Student: The target is a sublancin immunity protein SunI-like PH domain-containing protein from Bacillaceae.

Target sequence: MFEVRVKHTGRTIKIRWQFFKVDIPAEDILDIYQDETYGGGPADAVRIGFPSATTDRIVMKTTKETYILFTTSPATILATLRK

Starting antibody Fv: VH: QVQLQQSGPGLVKPSGTLSLTCAVSGASLSSLVYLSWVRQSPGRGLEWIGGIYQGGSAYYSPSLKSRVTMSVDQPKNQFSLHLTSVTAADTAVYYCARQFFRDVYWGQGTLVTVSS VL: DIQLTQSPSSLSVSVGDRVTITCRASQAINKYLAWYQQKPGKAPKLLLYAVDLLQSGVPSRFSGSGSGTDFTLTISSLQPEDFATYYCQHIRGIRFFGGGTKVEIK

Predicted structure:
């Protein structure tokens, strides 16, 4: 059982979890933020990772899809993307 | 905490070069961070001059692109603006900005006057 | 290049009024639009990002809407601290501002 992994190579954001792989051009991203509220975003969002009892998650809004990343380390993911 | 500190001369002679530097503390400069310069002439609106991603693309306002250059000094955590062949029309307050999506930090502003 | 046209260029209003400011793009820009507030002598302050995402610390009386070419900033009940100039901005590589809307006390 593995955490969602997020990194960037240049201006491409790479999301990996088990067999799931997504590469997102930074220019397609409208917003990235930590969501600490119950409710979790739109019903049609692509959900990645194991949902937990916590409300902690990363929301990535893009021009095509909204991604919701379930992680125990949302601040670490955001810090990685700021590097 | 993130801070942007501007430096550079506030007086430039006509036909000279306007040069400003923005030093960033409390955060790194990465390829996902947009580094930009904006100016405002007295009594006028905001004008975007240009922006750059570290190690990536640079974008310049079409009206200024023949005279403007931006650069990033990653070891010093700084980025700079150079505007050549200045005239009185370039007199303005100049702001630098560092933006990671909705995380936006501004420099303090520098009044640059173009005068003999 | 994308041009942003704000209207009106100025408003004369009273505290408590509902204020609506529009921004029209010359081409469709999806949701790549931000709204800024600026007071004299100060750097601009981000209010809304990606049309409708309210910045932390910005009061809920500010809201944004629109898509494509037509965008709106709304202040539901104007407060004394809201007298300022408001700018829309395209937020891709090229980041032009609109011409601004000055909100003044009536």
């Amino acid at each position: 059982m593995f955490e969602v992994r997020v990194k960037h190579t240049g201006r491409t954001i790479k999301i990996r979890w088990q067999f799931f792989k997504v590469d997102i051009p930074a220019e397609d991203i409208l917003d990235i933020y930590q969501d600490e509220t119950y409710g979790g975003g739109p019903a049609d969002a692509v959900r990645i990772g194991f949902p937990s009892a916590t409300t902690d998650r990363i929301v990535m809004k893009t021009t095509k899809e909204t991604y919701i990343l379930f992680t125990t380390s949302p601040a670490t993911i955001l810090a990685t993307l700021r590097k | 905490q993130v801070q942007l500190q501007q430096s550079g001369p506030g007086l430039v002679k006509p036909s000279g070069t306007l040069s400003l530097t923005c030093a960033v503390s409390g955060a790194s400069l990465s390829s996902l961070v947009y580094l930009s310069w904006v100016r405002q002439s007295p009594g006028r609106g905001l004008e975007w001059i240009g922006g750059i991603y570290q190690g990536g693309s640079a974008y310049y306002s079409p009206s200024l692109k023949s005279r403007v250059t931006m650069s990033v000094d990653q070891p010093k955590n700084q980025f700079s603006l150079h505007l050549t062949s200045v005239t009185a029309a370039d007199t303005a307050v100049y702001y630098c900005a560092r933006q990671f999506f909705r995380d936006v930090y501004w420099g303090q502003g520098t009044l640059v006057t173009v005068s003999s | 290049d994308i041009q942003l046209t704000q209207s009106p260029s100025s408003l004369s209003v009273s505290v408590g009024d509902r204020v609506t400011i529009t921004c029209r793009a010359s081409q469709a820009i999806n949701k790549y639009l931000a709204w800024y507030q600026q007071k004299p002598g100060k750097a601009p302050k981000l209010l809304l990002y990606a049309v409708d995402l309210l910045q932390s610390g910005v009061p809920s009386r500010f809201s944004g809407s629109g898509s494509g070419t037509d965008f709106t900033l709304t202040i539901s009940s104007l407060q004394p601290e809201d007298f300022a100039t408001y700018y829309c901005q395209h937020i891709r590589g090229i980041r032009f501002f609109g011409g601004g809307t000055k909100v003044e006390i009536k």

Tutor: However plausible they look, all the structures and binding effects here are predictions, not measurements.

Student: Numbering the heavy (HC) and light (LC) chains each sequentially, what does HC Y53Q do in the first trial?

Tutor: Predicted binding is essentially unchanged. In CDR-H2, glutamine lies against target Arg11 as tyrosine does, so that contact seems not to need a ring. The starting design remains the parent sequence.

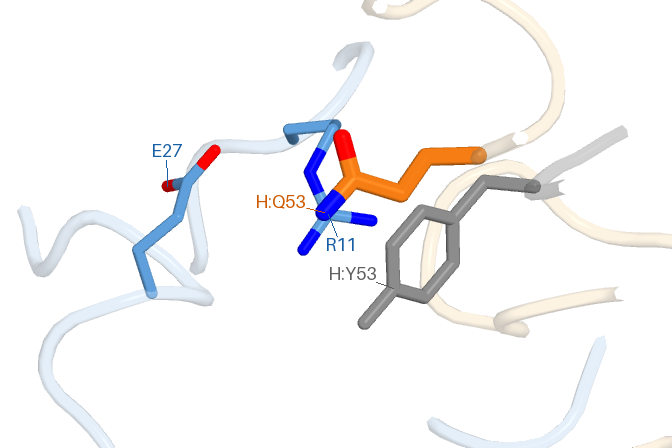
HC Y53Q near target Arg11 and Glu27, with the old side chain gray, the new one orange and target residues blue. Only one of the repeated predictions is pictured each time, with dashes for its possible hydrogen bonds; the text counts only contacts that most of the models share.

Student: And HC V33Y+Y53Q with LC Y32F+L53I?

Tutor: This ranks lower, with no reliable pose. LC Phe32 lacks the hydroxyl of a tyrosine that hydrogen-bonds to the target's Glu27 backbone. HC Val33, which grazes target Arg82, grows much larger, and LC Leu53 changes shape against target Asp31. No single mutation can be blamed.

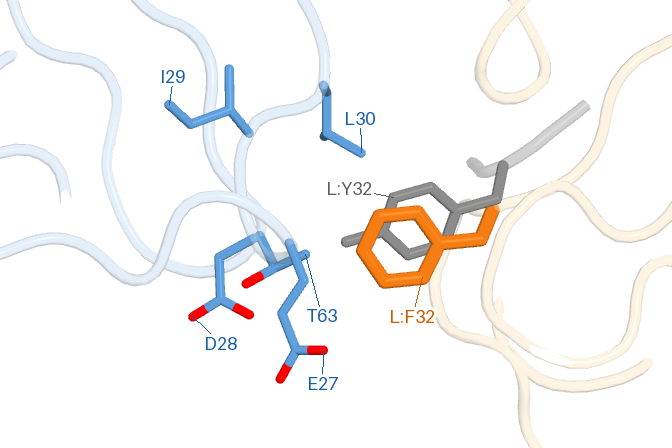
LC Y32F beside target Glu27, Leu30 and Thr63.

Student: What about HC F100W in CDR-H3?

Tutor: Predicted affinity increases. Tryptophan keeps phenylalanine's packing against target Leu81 and Arg82 and adds a hydrogen bond to the Leu81 backbone. Its ring NH, which phenylalanine lacks, plausibly explains the gain. This becomes the parent sequence.

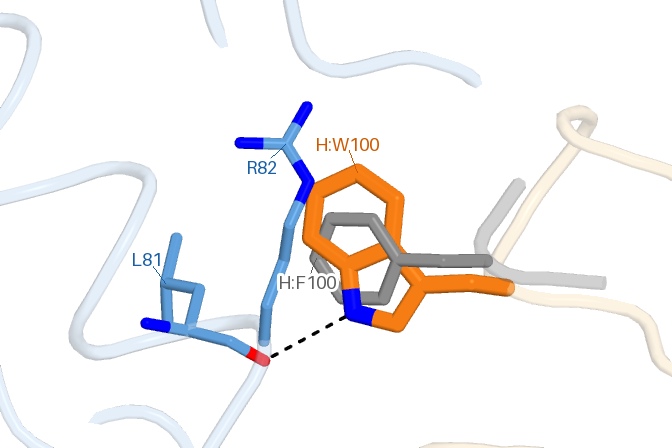
HC F100W against target Leu81 and Arg82.

Student: How does LC R92Y fare?

Tutor: It ranks about level and is not adopted. Both side chains rest on target Glu27 from CDR-L3, and the arginine has no salt bridge to lose in this parent.

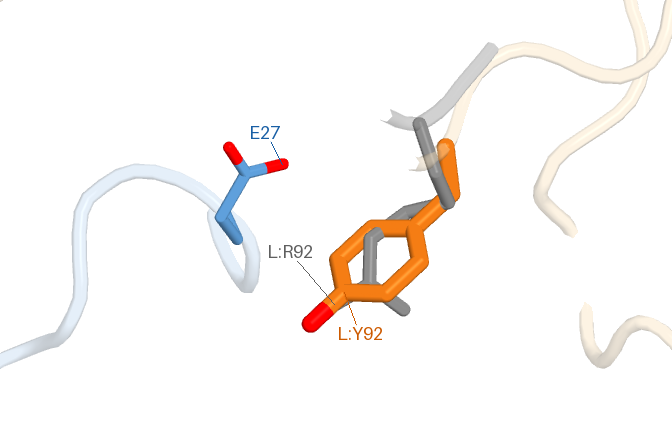
LC R92Y next to target Glu27.

Student: What happens with HC F101S plus LC Y32G?

Tutor: Predicted binding is greatly reduced, and the pose is uncertain. HC Phe101 covers target Ile29 and Ile32, while LC Tyr32 covers Leu30 and Thr63. Removing both rings probably sacrifices much hydrophobic packing, though their shares cannot be separated.

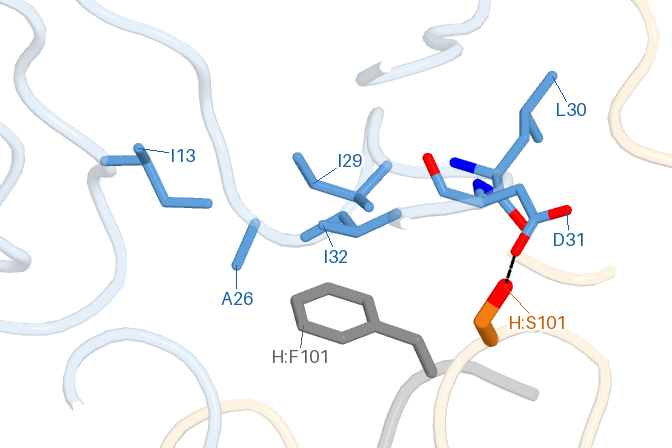
HC F101S near target Ile29 and Ile32.

Student: And HC L32M in CDR-H1?

Tutor: It is expected to reduce affinity. Leucine sits against target His8 and Leu81. Methionine is also hydrophobic, but longer and more flexible, so shape may matter. Without a dependable pose, that remains a guess.

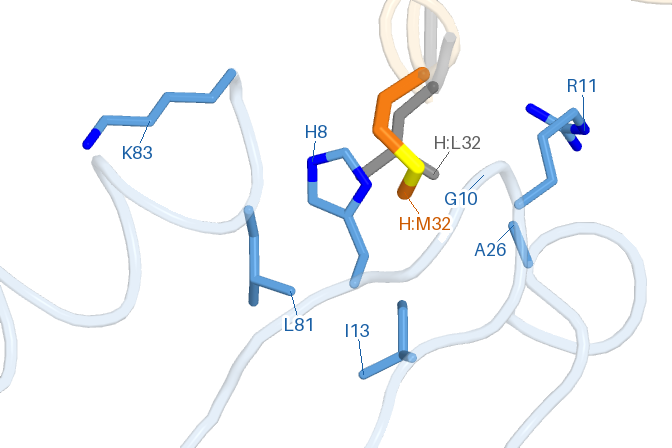
HC L32M near target His8 and Leu81.

Student: What does LC Y32K do?

Tutor: It is predicted to stabilize the complex and is carried forward. In CDR-L1, tyrosine's packing and its hydrogen bond to target Asp28 give way to lysine's hydrogen bonds with the Glu27 and Ile29 backbone. An ammonium group suits carbonyl oxygens, especially in an acidic stretch. LC Asn30 and Lys31 now meet target Thr63 and Leu30, respectively.

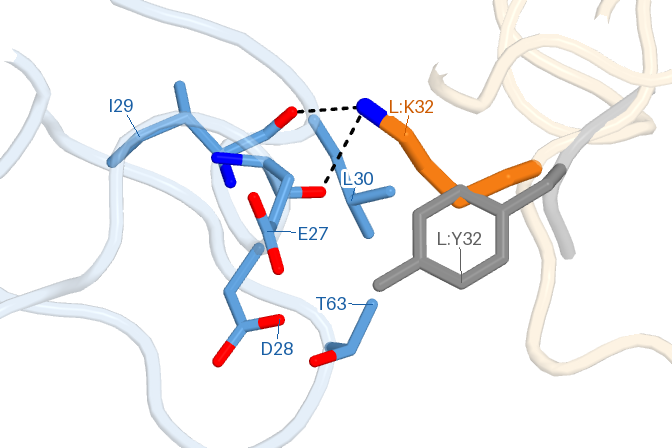
LC Y32K beside target Glu27, Asp28 and Ile29.

Student: Next comes HC S31T+Y53I+F101P+R102S.

Tutor: That ranks far lower and yields no trustworthy pose. It removes HC Arg102's salt bridge to target Asp31 and HC Phe101's ring from Ile29 and Ile32, and alters both hydrogen-bonding partners of target Arg11. Proline may also distort CDR-H3. Any of these could contribute.

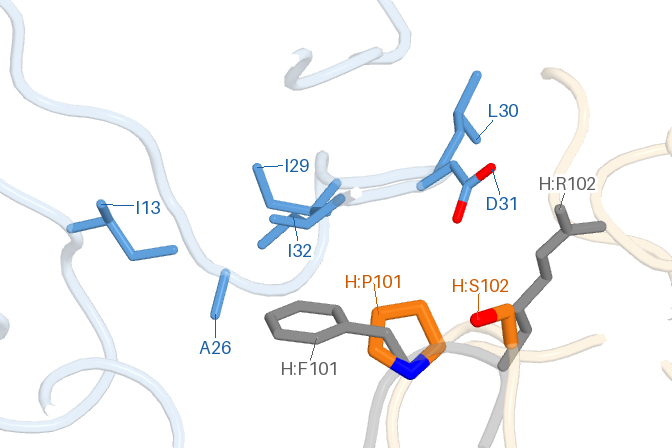
HC F101P+R102S laid onto the parent's pose, near target Ile29, Asp31 and Ile32.

Student: How about HC S30G+F101W?

Tutor: Predicted binding is improved, giving a new parent sequence. HC Trp101 still covers target Ile29 and Ile32, reaches Ala26 and hydrogen-bonds to the Ile29 backbone. HC Gly30 gives up serine's hydrogen bond to the target's Lys83 backbone. The larger ring is a tempting explanation, but neither mutation is tested alone.

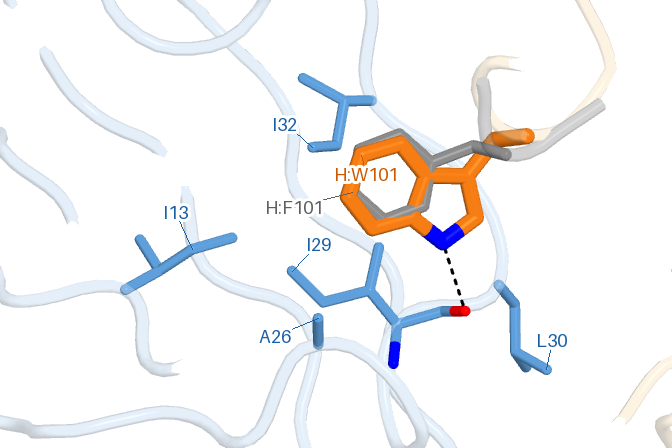
HC F101W among target Ala26, Ile29 and Ile32.

Student: What does HC R102K do?

Tutor: Predicted affinity decreases. Lysine keeps the salt bridge to target Asp31 but loses arginine's packing there, and HC Trp101 trades its backbone hydrogen bond from target Ile29 to Ala26. The charge is retained, so the cost may lie in how this loop fits.

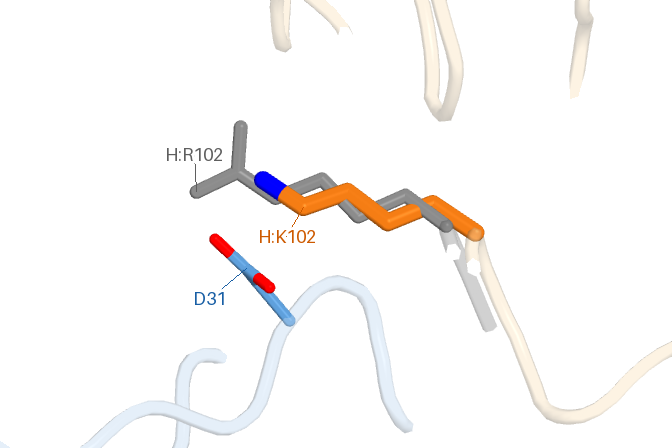
HC R102K facing target Asp31.

Student: And HC Q54R+W101F+R102K with LC G93L?

Tutor: This ranks higher and becomes the parent sequence. HC Phe101 retains the packing on target Ala26, Ile29 and Ile32, and HC Lys102 now both packs and pairs with Asp31, so lysine's effect seems to depend on context. LC Leu93 adds a contact with target Glu27, while HC Arg54 only brushes Lys83. Elsewhere, LC Arg92 gains a salt bridge to target Asp28 and a hydrogen bond to the Glu27 backbone, and HC Tyr59 bonds to Arg11. The credit belongs to the combination.

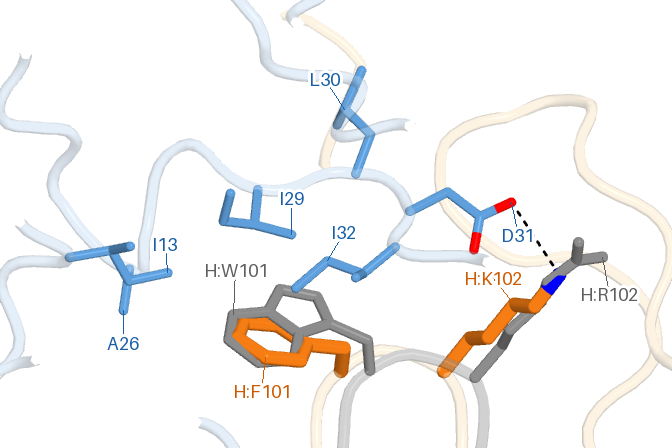
HC W101F+R102K near target Ala26, Ile29, Asp31 and Ile32.

Student: What about HC D103G?

Tutor: It is predicted to destabilize the complex severely, leaving no credible pose. Aspartate forms a salt bridge with target Arg82, which glycine cannot. That pairing probably anchors CDR-H3, although glycine could also loosen the loop.

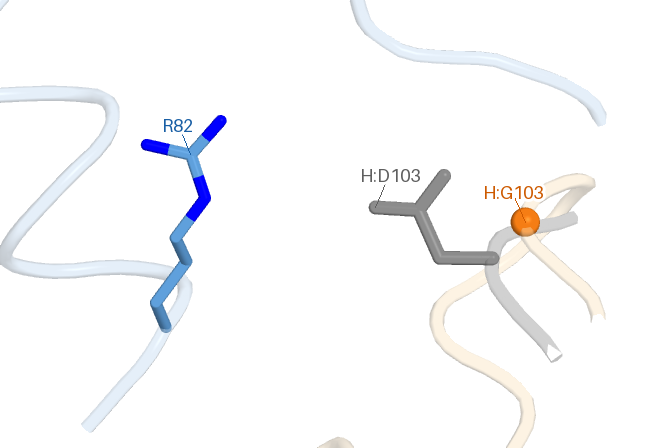
HC D103G opposite target Arg82.

Student: How does HC G30V+S31Q+R54K+D103N compare?

Tutor: It ranks much lower. HC Val30 adds packing on target Arg82 and Lys83, but HC Gln31 replaces a hydrogen bond to His8 with packing, and HC Lys54 has no stable contact. Neutral HC Asn103 loses target Arg82 altogether, which fits a need for negative charge there without isolating it.

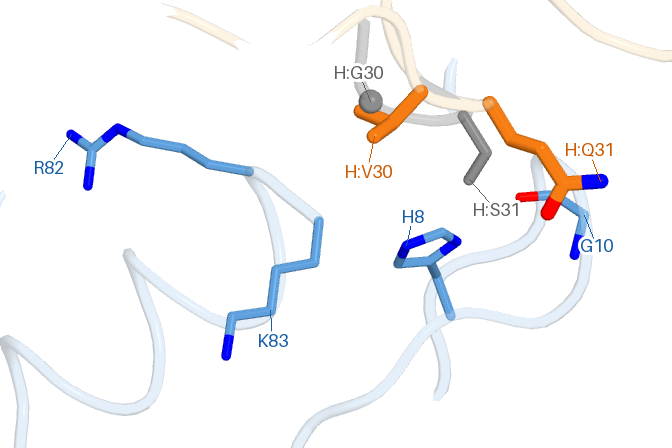
HC S31Q+G30V near target His8, Gly10, Arg82 and Lys83.

Student: And HC L32I with LC R92Y?

Tutor: Predicted affinity decreases sharply. HC Ile32 touches more of the target, adding Ile13 and Ala26, yet HC Phe101 loses Ala26. LC Tyr92 merely rests on target Glu27, without arginine's hydrogen bond or salt bridge. More contacts at one position need not mean a better fit.

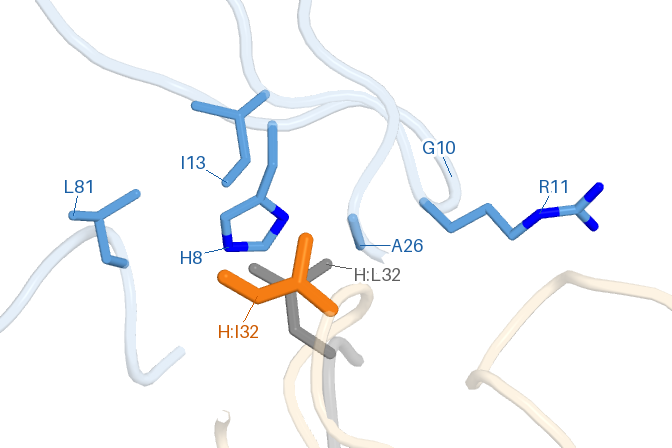
HC L32I among target His8, Arg11, Ile13, Ala26 and Leu81.

Student: What does LC R92Y alone do to this parent?

Tutor: Predicted binding is reduced. Arginine now has bonds to target Asp28 and the Glu27 backbone to lose, which likely explains why a previously neutral mutation is costly. The drop is smaller than in the preceding trial, suggesting that HC L32I adds its own penalty there.

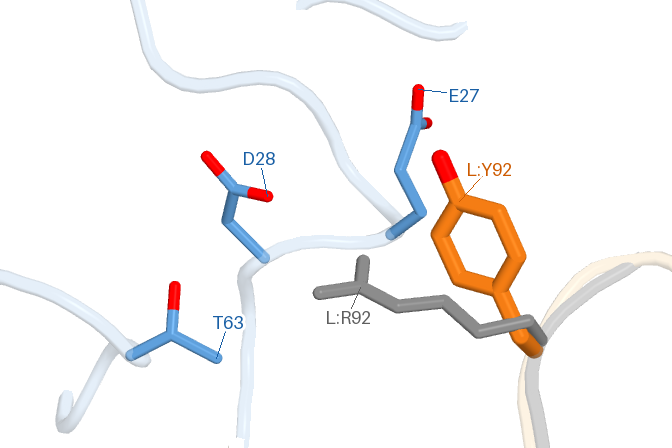
LC R92Y beside target Glu27 and Asp28.

Student: What about HC S31W?

Tutor: Predicted binding is about unchanged, so serine stays. Tryptophan exchanges the hydrogen bond to target His8 for packing, and its backbone bonds to that of Lys83. These changes may roughly cancel.

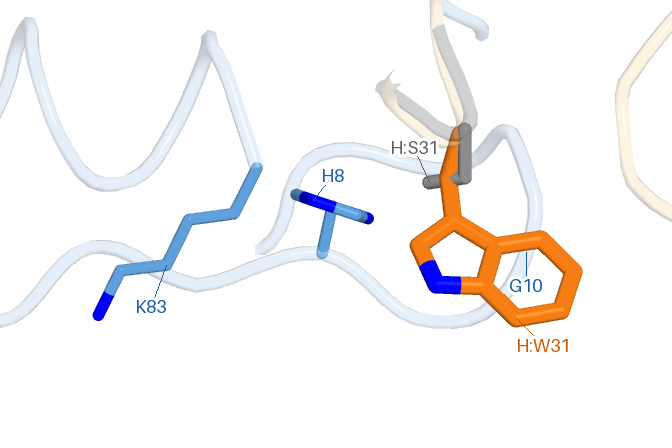
HC S31W near target His8 and Lys83.

Student: And LC K31V+R92Y?

Tutor: The pair is expected to reduce affinity substantially, and the antibody adopts a different pose. LC residue 31 moves from target Leu30 to Arg11 and Ala26, while LC Tyr92 lands by Ile29, Asp31, Ile32 and Arg82. Losing two positive charges near an acidic patch may undermine the original orientation.

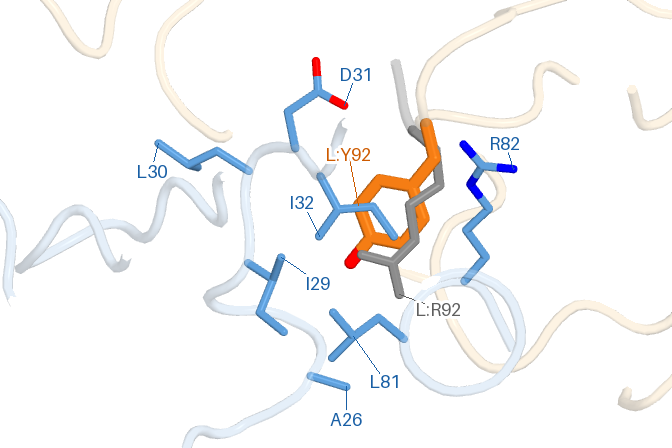
LC R92Y near target Ile29, Asp31, Ile32 and Arg82, with the old binder laid onto the new pose.

Student: What happens with HC S28V+Y53H+W100D plus LC Y49R?

Tutor: It ranks far lower, with no convincing pose. Charges replace the rings of HC Trp100, on target Leu81, and framework LC Tyr49, on target Leu30, probably a poor match for leucines. HC Tyr53's contacts with target Arg11 and Glu27 are also at stake, while HC Ser28 only skims Arg82. The individual effects remain unresolved.

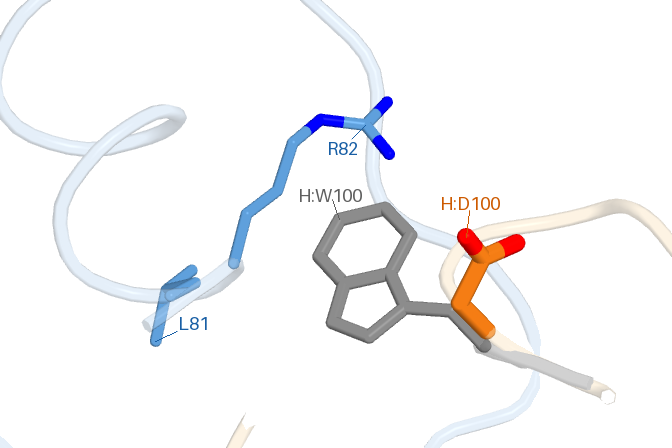
HC W100D laid onto the parent's pose, near target Leu81 and Arg82.

Student: Which design is best overall?

Tutor: The one carrying HC S30G+Q54R+F100W+R102K and LC Y32K+G93L, with HC residue 101 back to phenylalanine. It ranks far higher than the start, and its interface is predicted with confidence.

Final sequence: VH: QVQLQQSGPGLVKPSGTLSLTCAVSGASLGSLVYLSWVRQSPGRGLEWIGGIYRGGSAYYSPSLKSRVTMSVDQPKNQFSLHLTSVTAADTAVYYCARQWFKDVYWGQGTLVTVSS VL: DIQLTQSPSSLSVSVGDRVTITCRASQAINKKLAWYQQKPGKAPKLLLYAVDLLQSGVPSRFSGSGSGTDFTLTISSLQPEDFATYYCQHIRLIRFFGGGTKVEIK

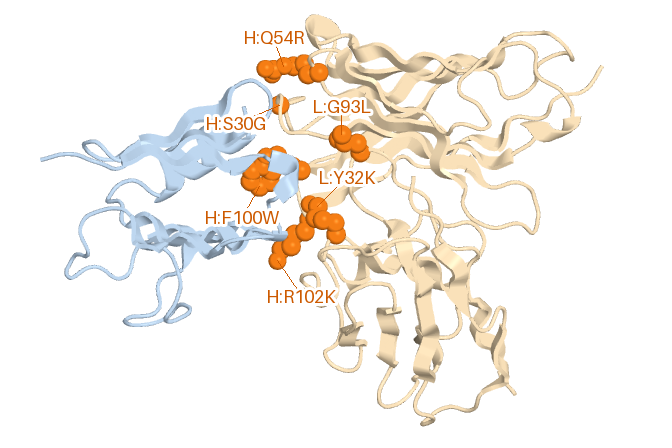
The final complex, with the target pale blue, the binder pale orange and side chains that differ from the start as orange spheres.

Student: So what does this target want from a binder?

Tutor: The predictions favor a hydrophobic core flanked by matched charges. HC Trp100 packs on target Leu81 and Arg82 and bonds to the backbone, an aromatic ring at HC 101 covers Ala26, Ile29 and Ile32, and leucine at HC 32 fits against His8 and Leu81.

Around them, the predictions favor HC Asp103 for target Arg82, a positive side chain at HC 102 for Asp31, LC Lys32 for the Glu27 and Ile29 backbone, and LC Arg92 where it reaches Asp28. HC 31 and 53 each tolerate a very different side chain. Avoid stripping the core's rings, reshaping HC Leu32 or neutralizing the salt bridges, and reassess a mutation whenever its neighbors change.